Side-chain replacements in a minibinder against a Pedobacter cold shock domain protein

The target is a cold shock domain-containing protein from Pedobacter.

Target sequence: MRTGIILSYNRAARYGFVKDINGQKIRFYNEDPLTFFQRLDVVRFRIAFIGSCLRAVNVIHVIDKHGKTISMRTMIN

Starting binder sequence: EEEITAEELFELFLQFVDGFDDFEKEILFEFFLQLLATDGDQVTEVIAELFDQVAETDPPFRKRLTGRLSTFLRLVRRFFRVRLRRRRR

Modelled complex:
Amino acid sequence: MRTGIILSYNRAARYGFVKDINGQKIRFYNEDPLTFFQRLDVVRFRIAFIGSCLRAVNVIHVIDKHGKTISMRTMIN
Amino acid sequence: EEEITAEELFELFLQFVDGFDDFEKEILFEFFLQLLATDGDQVTEVIAELFDQVAETDPPFRKRLTGRLSTFLRLVRRFFRVRLRRRRR
């Protein structure tokens, strides 16, 4: 599993981009119809090749010890 | 005032970890997130914990981290300066 942050997410199209700890921008599709992502959310994911392109799969939020999602927006405020 | 955005802070972190391997970068990012959640008066404790963890398991990793310690402390100081701006003045 890799860790990164959400750069963008399109709710209608249900895809977006993450940036990993190597600075690589990687496309993902949201696999859970009940989950929405926001810019700067901290996420974990795996890398897969789909059609010879890198894709982030199994994208899930990182949860703190209080059961809440982690976002760099909230941590800086 | 000196604002640093979350994107800018993440970019500085990426510059700091450049040259570490992926496993080392994951450890450092977890530590970075822990620092972001910490009050400023506990920062020394959190840094000492990181070095103790690294010293036990991976001496080459500790050596590389020690060589970048001043850069890391500068990043931490910029973050806490912004966060603690509920001054008083």

All structures and outcomes here are computed predictions, not laboratory measurements.

The first trial introduces F29Y, and predicted affinity falls below that of the starting design, the initial reference. Phe29, in the binder's second helix, rests against target Thr3 and Ile21. With tyrosine, the binder cannot be placed reliably on the target. The added hydroxyl may lack room or a hydrogen-bond partner in this largely nonpolar spot.

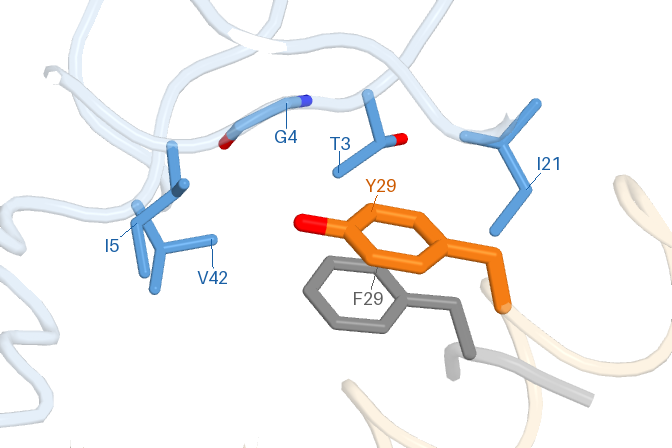
F29Y near target Thr3, Ile21 and Val42, with the old side chain gray, the new one orange and target residues blue. In every panel, a dashed line is a polar contact in that particular model; the text follows the consensus of the predictions, so the two can differ.

In silico, T5D should not alter affinity. Thr5, in the loop before the binder's first helix, only grazes target Ile76, and aspartate makes no lasting contact. Binder Phe79 also loses its packing against that isoleucine, with no apparent cost. The reference stays unchanged.

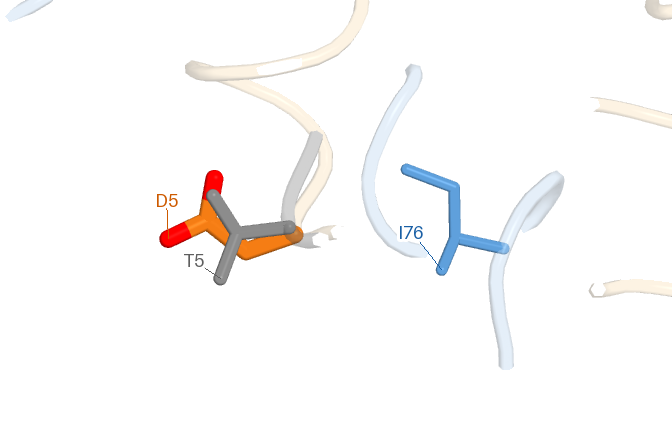
T5D beside target Ile76.

The next trial, F32L, is predicted to be affinity-neutral. Phe32, in the binder's second helix, leans on target Met72, whereas the smaller leucine has no consistent contact. This packing seems dispensable, perhaps because other binder residues also cover that methionine. The replacement is not kept.

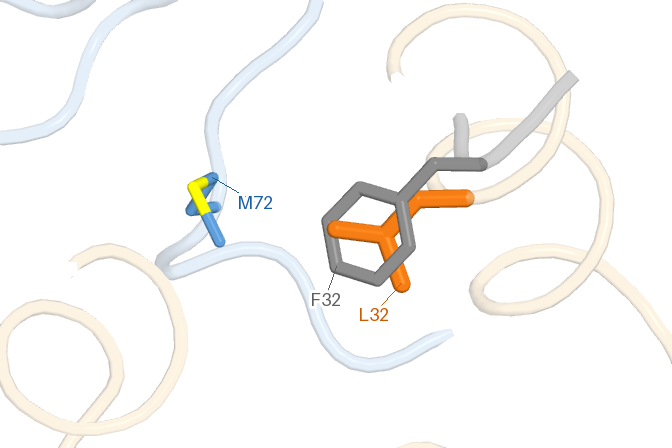
F32L beside target Met72.

After K25L, predicted binding is worse than that of the reference. Lys25, in the binder's second helix, lays its hydrocarbon stem against target Ile21 and hydrogen-bonds to target Asn22. The leucine variant yields no dependable model of the complex. Leucine offers nonpolar surface but has no polar tip, which may explain the loss, so lysine stays.

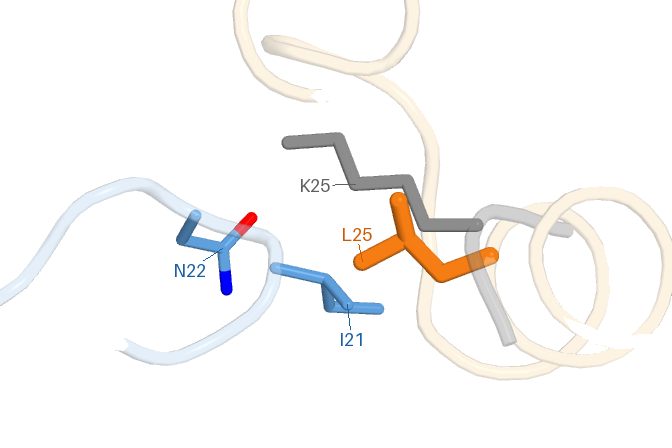
K25L, laid onto the earlier design's pose, near target Ile21 and Asn22.

With E30K, the binder is predicted to outperform the reference. Glu30, in the binder's second helix, forms a salt bridge with target Arg44, while lysine holds no stable contact. These contacts do not explain the gain, though they show that a modelled salt bridge is not always worth preserving. The E30K design becomes the reference.

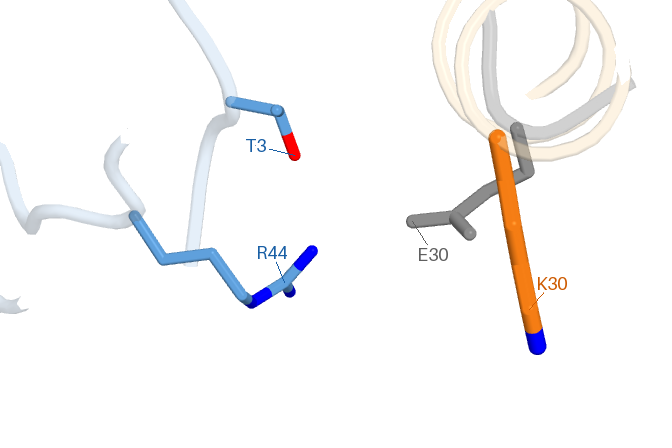
E30K near target Thr3 and Arg44.

When E26D is introduced, computed affinity falls. Glu26, in the binder's second helix, packs against target Arg2 and Ile21 and hydrogen-bonds to both the backbone and side chain of target Thr3. Aspartate keeps a hydrogen bond to Thr3 but loses the backbone bond and the packing. The charge is the same, so shorter reach is the likely problem, and glutamate stays.

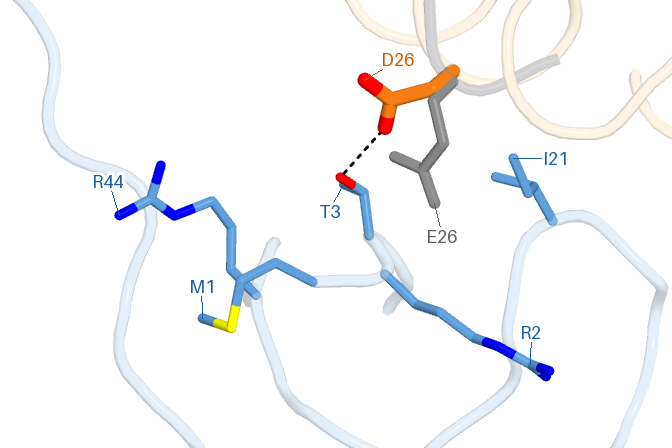
E26D near target Arg2, Thr3 and Ile21.

F79V should leave affinity about the same in silico. Phe79, in the binder's fourth helix, covers target Met75 and Ile76, and valine gives up those contacts. Meanwhile, binder Val82 settles against target Ile76, and binder Arg86 trades its hydrogen bond with target Asn77 for one with the backbone of target Thr74. These adjustments may offset the missing ring. The reference keeps phenylalanine.

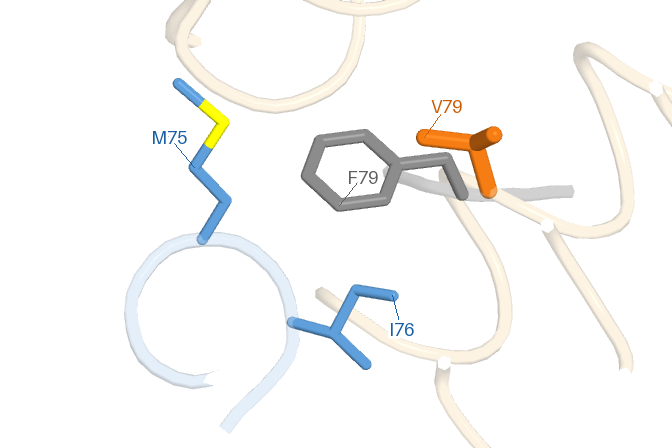
F79V near target Met75 and Ile76.

Together, L9F and E11D, both in the binder's first helix, are predicted to reduce affinity. Leu9 fits against target Met72 and Ile76, whereas phenylalanine merely brushes Met72. Asp11 preserves the salt bridge that Glu11 makes with target Lys19, but binder Arg86 loses its hydrogen bond to target Asn77. Poorer packing is a plausible cause, although neither replacement is tried alone. Both are set aside.

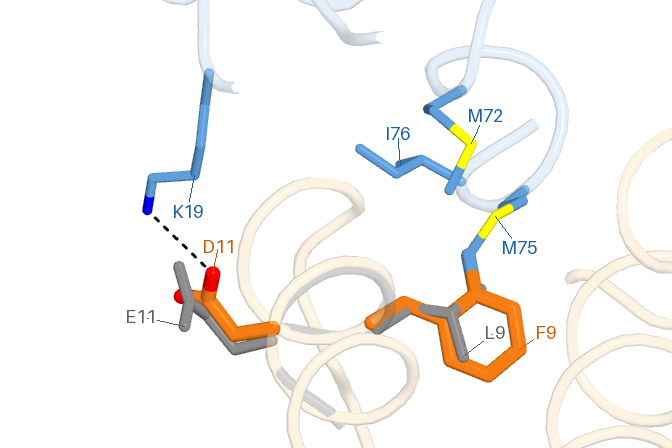
L9F and E11D near target Lys19, Met72, Met75 and Ile76.

Modelled binding after L33W is far worse than that of the reference. Leu33, in the binder's second helix, sits against Val42 on a target strand. With tryptophan, no trustworthy binding arrangement emerges. The large indole ring probably does not fit a space that suits leucine, and the replacement is dropped.

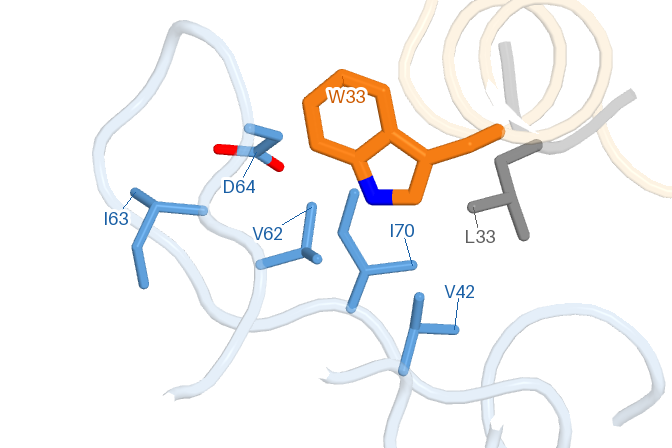
L33W near target Val42, Val62 and Ile70.

The binder carrying A6G is predicted to surpass the reference. Ala6, in the binder's first helix, packs against target Leu40 and Met72, while glycine only skims these residues and target Ile76. Removing the methyl group might let the helix settle differently, but the contacts offer no clear explanation. A6G joins E30K in the new reference.

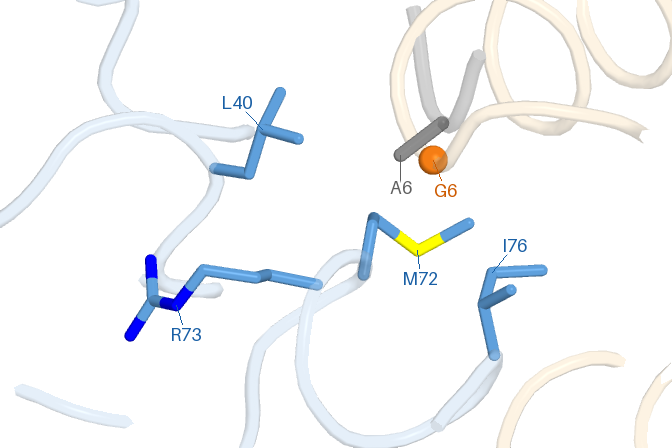
A6G near target Leu40, Met72 and Ile76.

With F10D introduced, predicted affinity drops sharply. Phe10, in the binder's first helix, lies against Ile5 and Lys19 on the target's strands. The aspartate variant has no convincing bound position. Although a lysine is nearby, a small charged group is probably a poor substitute for a broad ring covering nonpolar surface. Phenylalanine is retained.

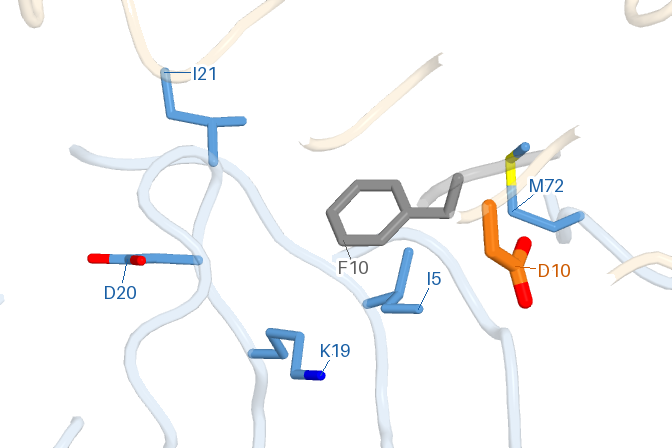
F10D, laid onto the earlier design's pose, near target Ile5, Lys19 and Ile21.

In silico, D22T and A37S together should raise affinity substantially. Both lie in the binder's second helix. Thr22 keeps the hydrogen bond that Asp22 makes to target Asn22 and adds packing against target Arg2, as suits a side chain with both a hydroxyl and a methyl group. Ser37, like Ala37, makes only slight contact with target Met75. Elsewhere, binder Arg87 comes to rest on target Asn77. The gain belongs to the pair, since neither is tried separately, and both enter the reference.

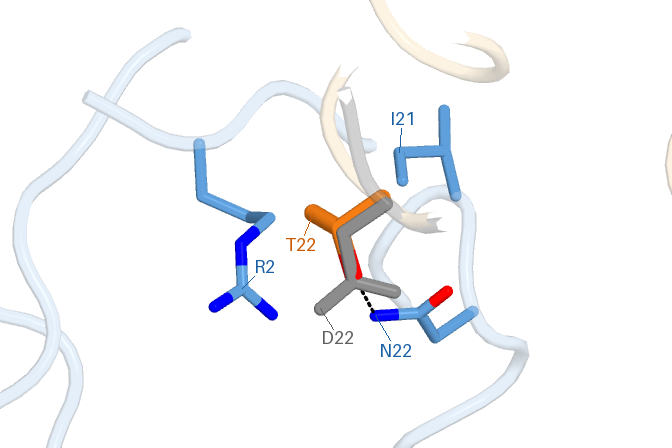
D22T near target Arg2, Ile21 and Asn22.

E26N is predicted to be affinity-reducing. In this reference, binder Glu26 packs against target Arg2, Thr3 and Ile21 while hydrogen-bonding to Thr3. Asparagine retains only the Ile21 contact, and binder Thr22 loses its packing on Arg2. Around target Ile76, binder Ile4 and Val82 gain contact as Leu9 and Arg86 lose it. Asparagine is shorter and uncharged, and it seems unable to reproduce glutamate's hydrogen bonds. It is not adopted.

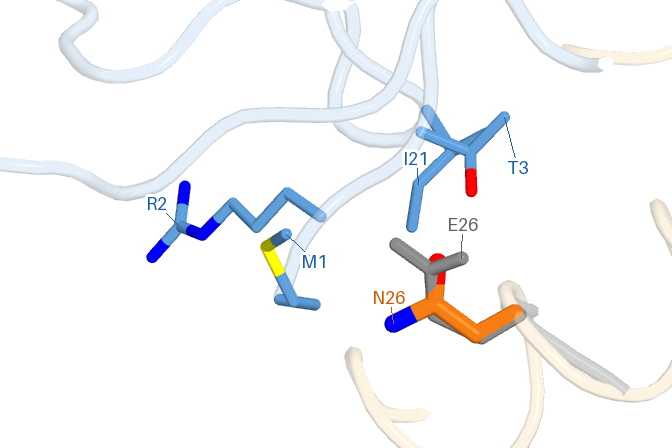
E26N near target Arg2, Thr3 and Ile21.

E26D is now tried on this updated reference, and predicted binding is far worse. Aspartate again keeps only a hydrogen bond to target Thr3. In addition, binder Thr22 loses contact with target Arg2, and binder Arg83 loses its packing on target Ile76 and its bond to the backbone of target Met75. Both shorter side chains fare poorly at binder position 26, which suggests that glutamate's length matters. Glu26 stays.

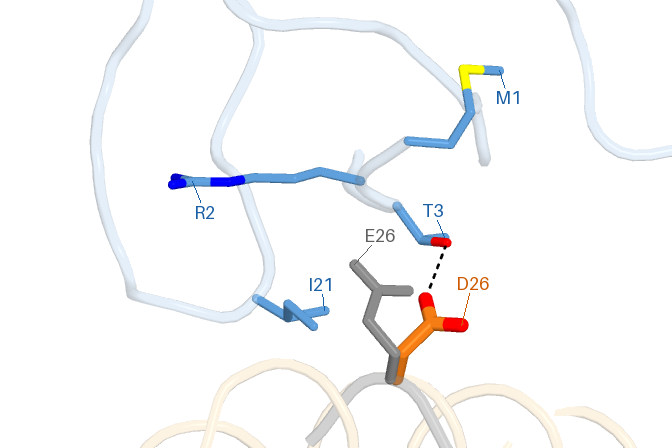
E26D near target Met1, Arg2, Thr3 and Ile21.

With I4L and F10M, the binder is predicted to fall far short of the reference. In the binder's opening loop, a glancing contact moves from target Ile76 to Thr74. Met10 still meets target Ile5 but exchanges the ring's contact with target Lys19 for one with Met72. The whole binder shifts: its Phe13, Leu14 and Phe79 gain contacts with target Ile21, Gly23 and Met72, respectively. Binder Leu9 loses target Ile76, and binder Leu36 and Phe79 lose target Met75. As with F10D, removing the ring may unseat the interface, though I4L could contribute. Neither replacement is kept.

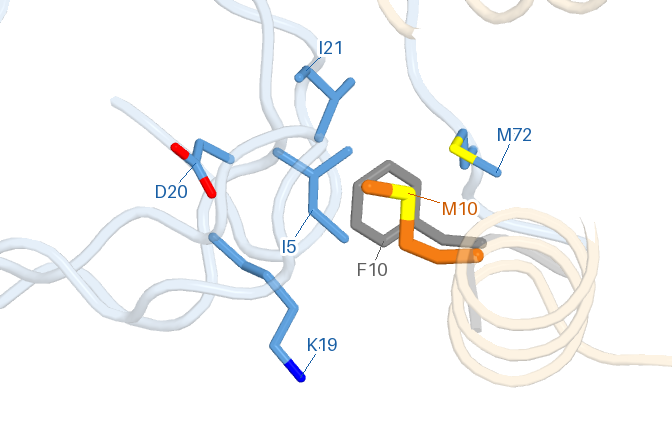
F10M near target Ile5, Lys19 and Met72.

With V82T introduced, predicted affinity rises. Val82, in the binder's fourth helix, makes only marginal contact with target Ile76, whereas threonine packs against it. Binder Leu9 and Arg86 lose their contacts with that isoleucine. Threonine keeps valine's branched shape, and its hydroxyl may suit a partly exposed position, but this exchange of contacts does not fully explain the gain. V82T is carried forward.

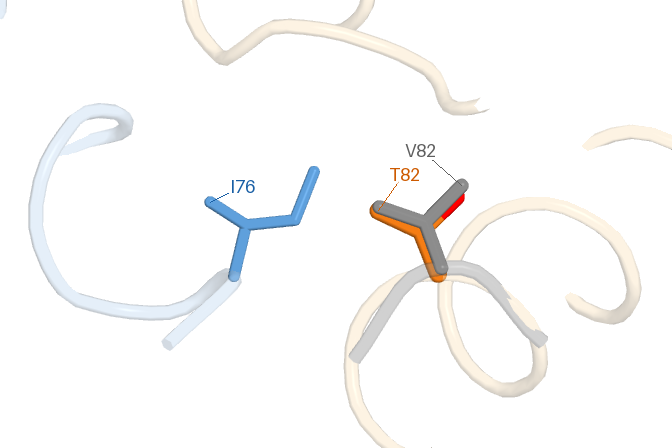
V82T beside target Ile76.

The best design overall combines A6G, D22T, E30K, A37S and V82T. It is predicted to bind far better than the starting design, with a confidently modelled interface.

Final binder sequence: EEEITGEELFELFLQFVDGFDTFEKEILFKFFLQLLSTDGDQVTEVIAELFDQVAETDPPFRKRLTGRLSTFLRLVRRFFRTRLRRRRR

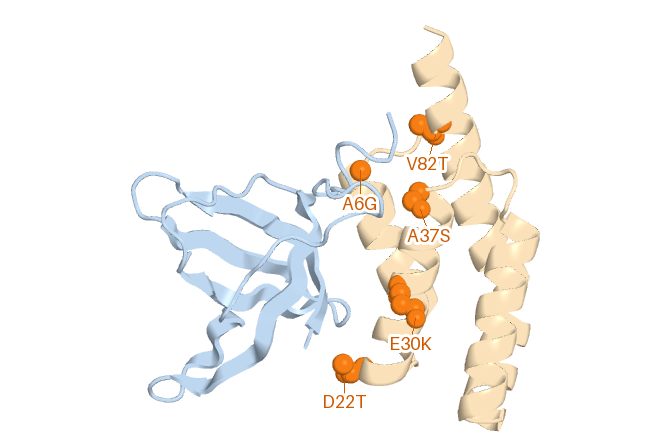
The whole final complex, with the target pale blue, the binder pale orange and side chains that differ from the start as orange spheres.

For this target, the predictions favor well-fitted nonpolar side chains over the surface formed by target Thr3, Ile5, Ile21 and Val42. That means phenylalanine at binder positions 10 and 29 and leucine at 33. Beside this surface, they favor long polar side chains that both pack and hydrogen-bond: binder Glu26 at target Thr3, and binder Lys25 at target Ile21 and Asn22. Binder Thr22 also joins this group of contacts, although its benefit is seen only together with Ser37.

In the best model, binder Glu7 and Glu11 pair with target Arg39 and Lys19. Binder Leu9, Leu36, Phe79 and Thr82 cover target Met72, Met75 and Ile76, while binder Arg83, Arg86 and Arg87 form hydrogen bonds at the target's C-terminal end. This region appears more forgiving, since the ring at binder position 32 or 79 can be removed with little predicted effect. Binder Gly6, Lys30 and Thr82 are each favored, for reasons the contacts leave uncertain.

The predictions argue against shortening binder Glu26, removing the polar tip of Lys25, adding a hydroxyl to Phe29, enlarging Leu33 to tryptophan, or putting aspartate in place of Phe10.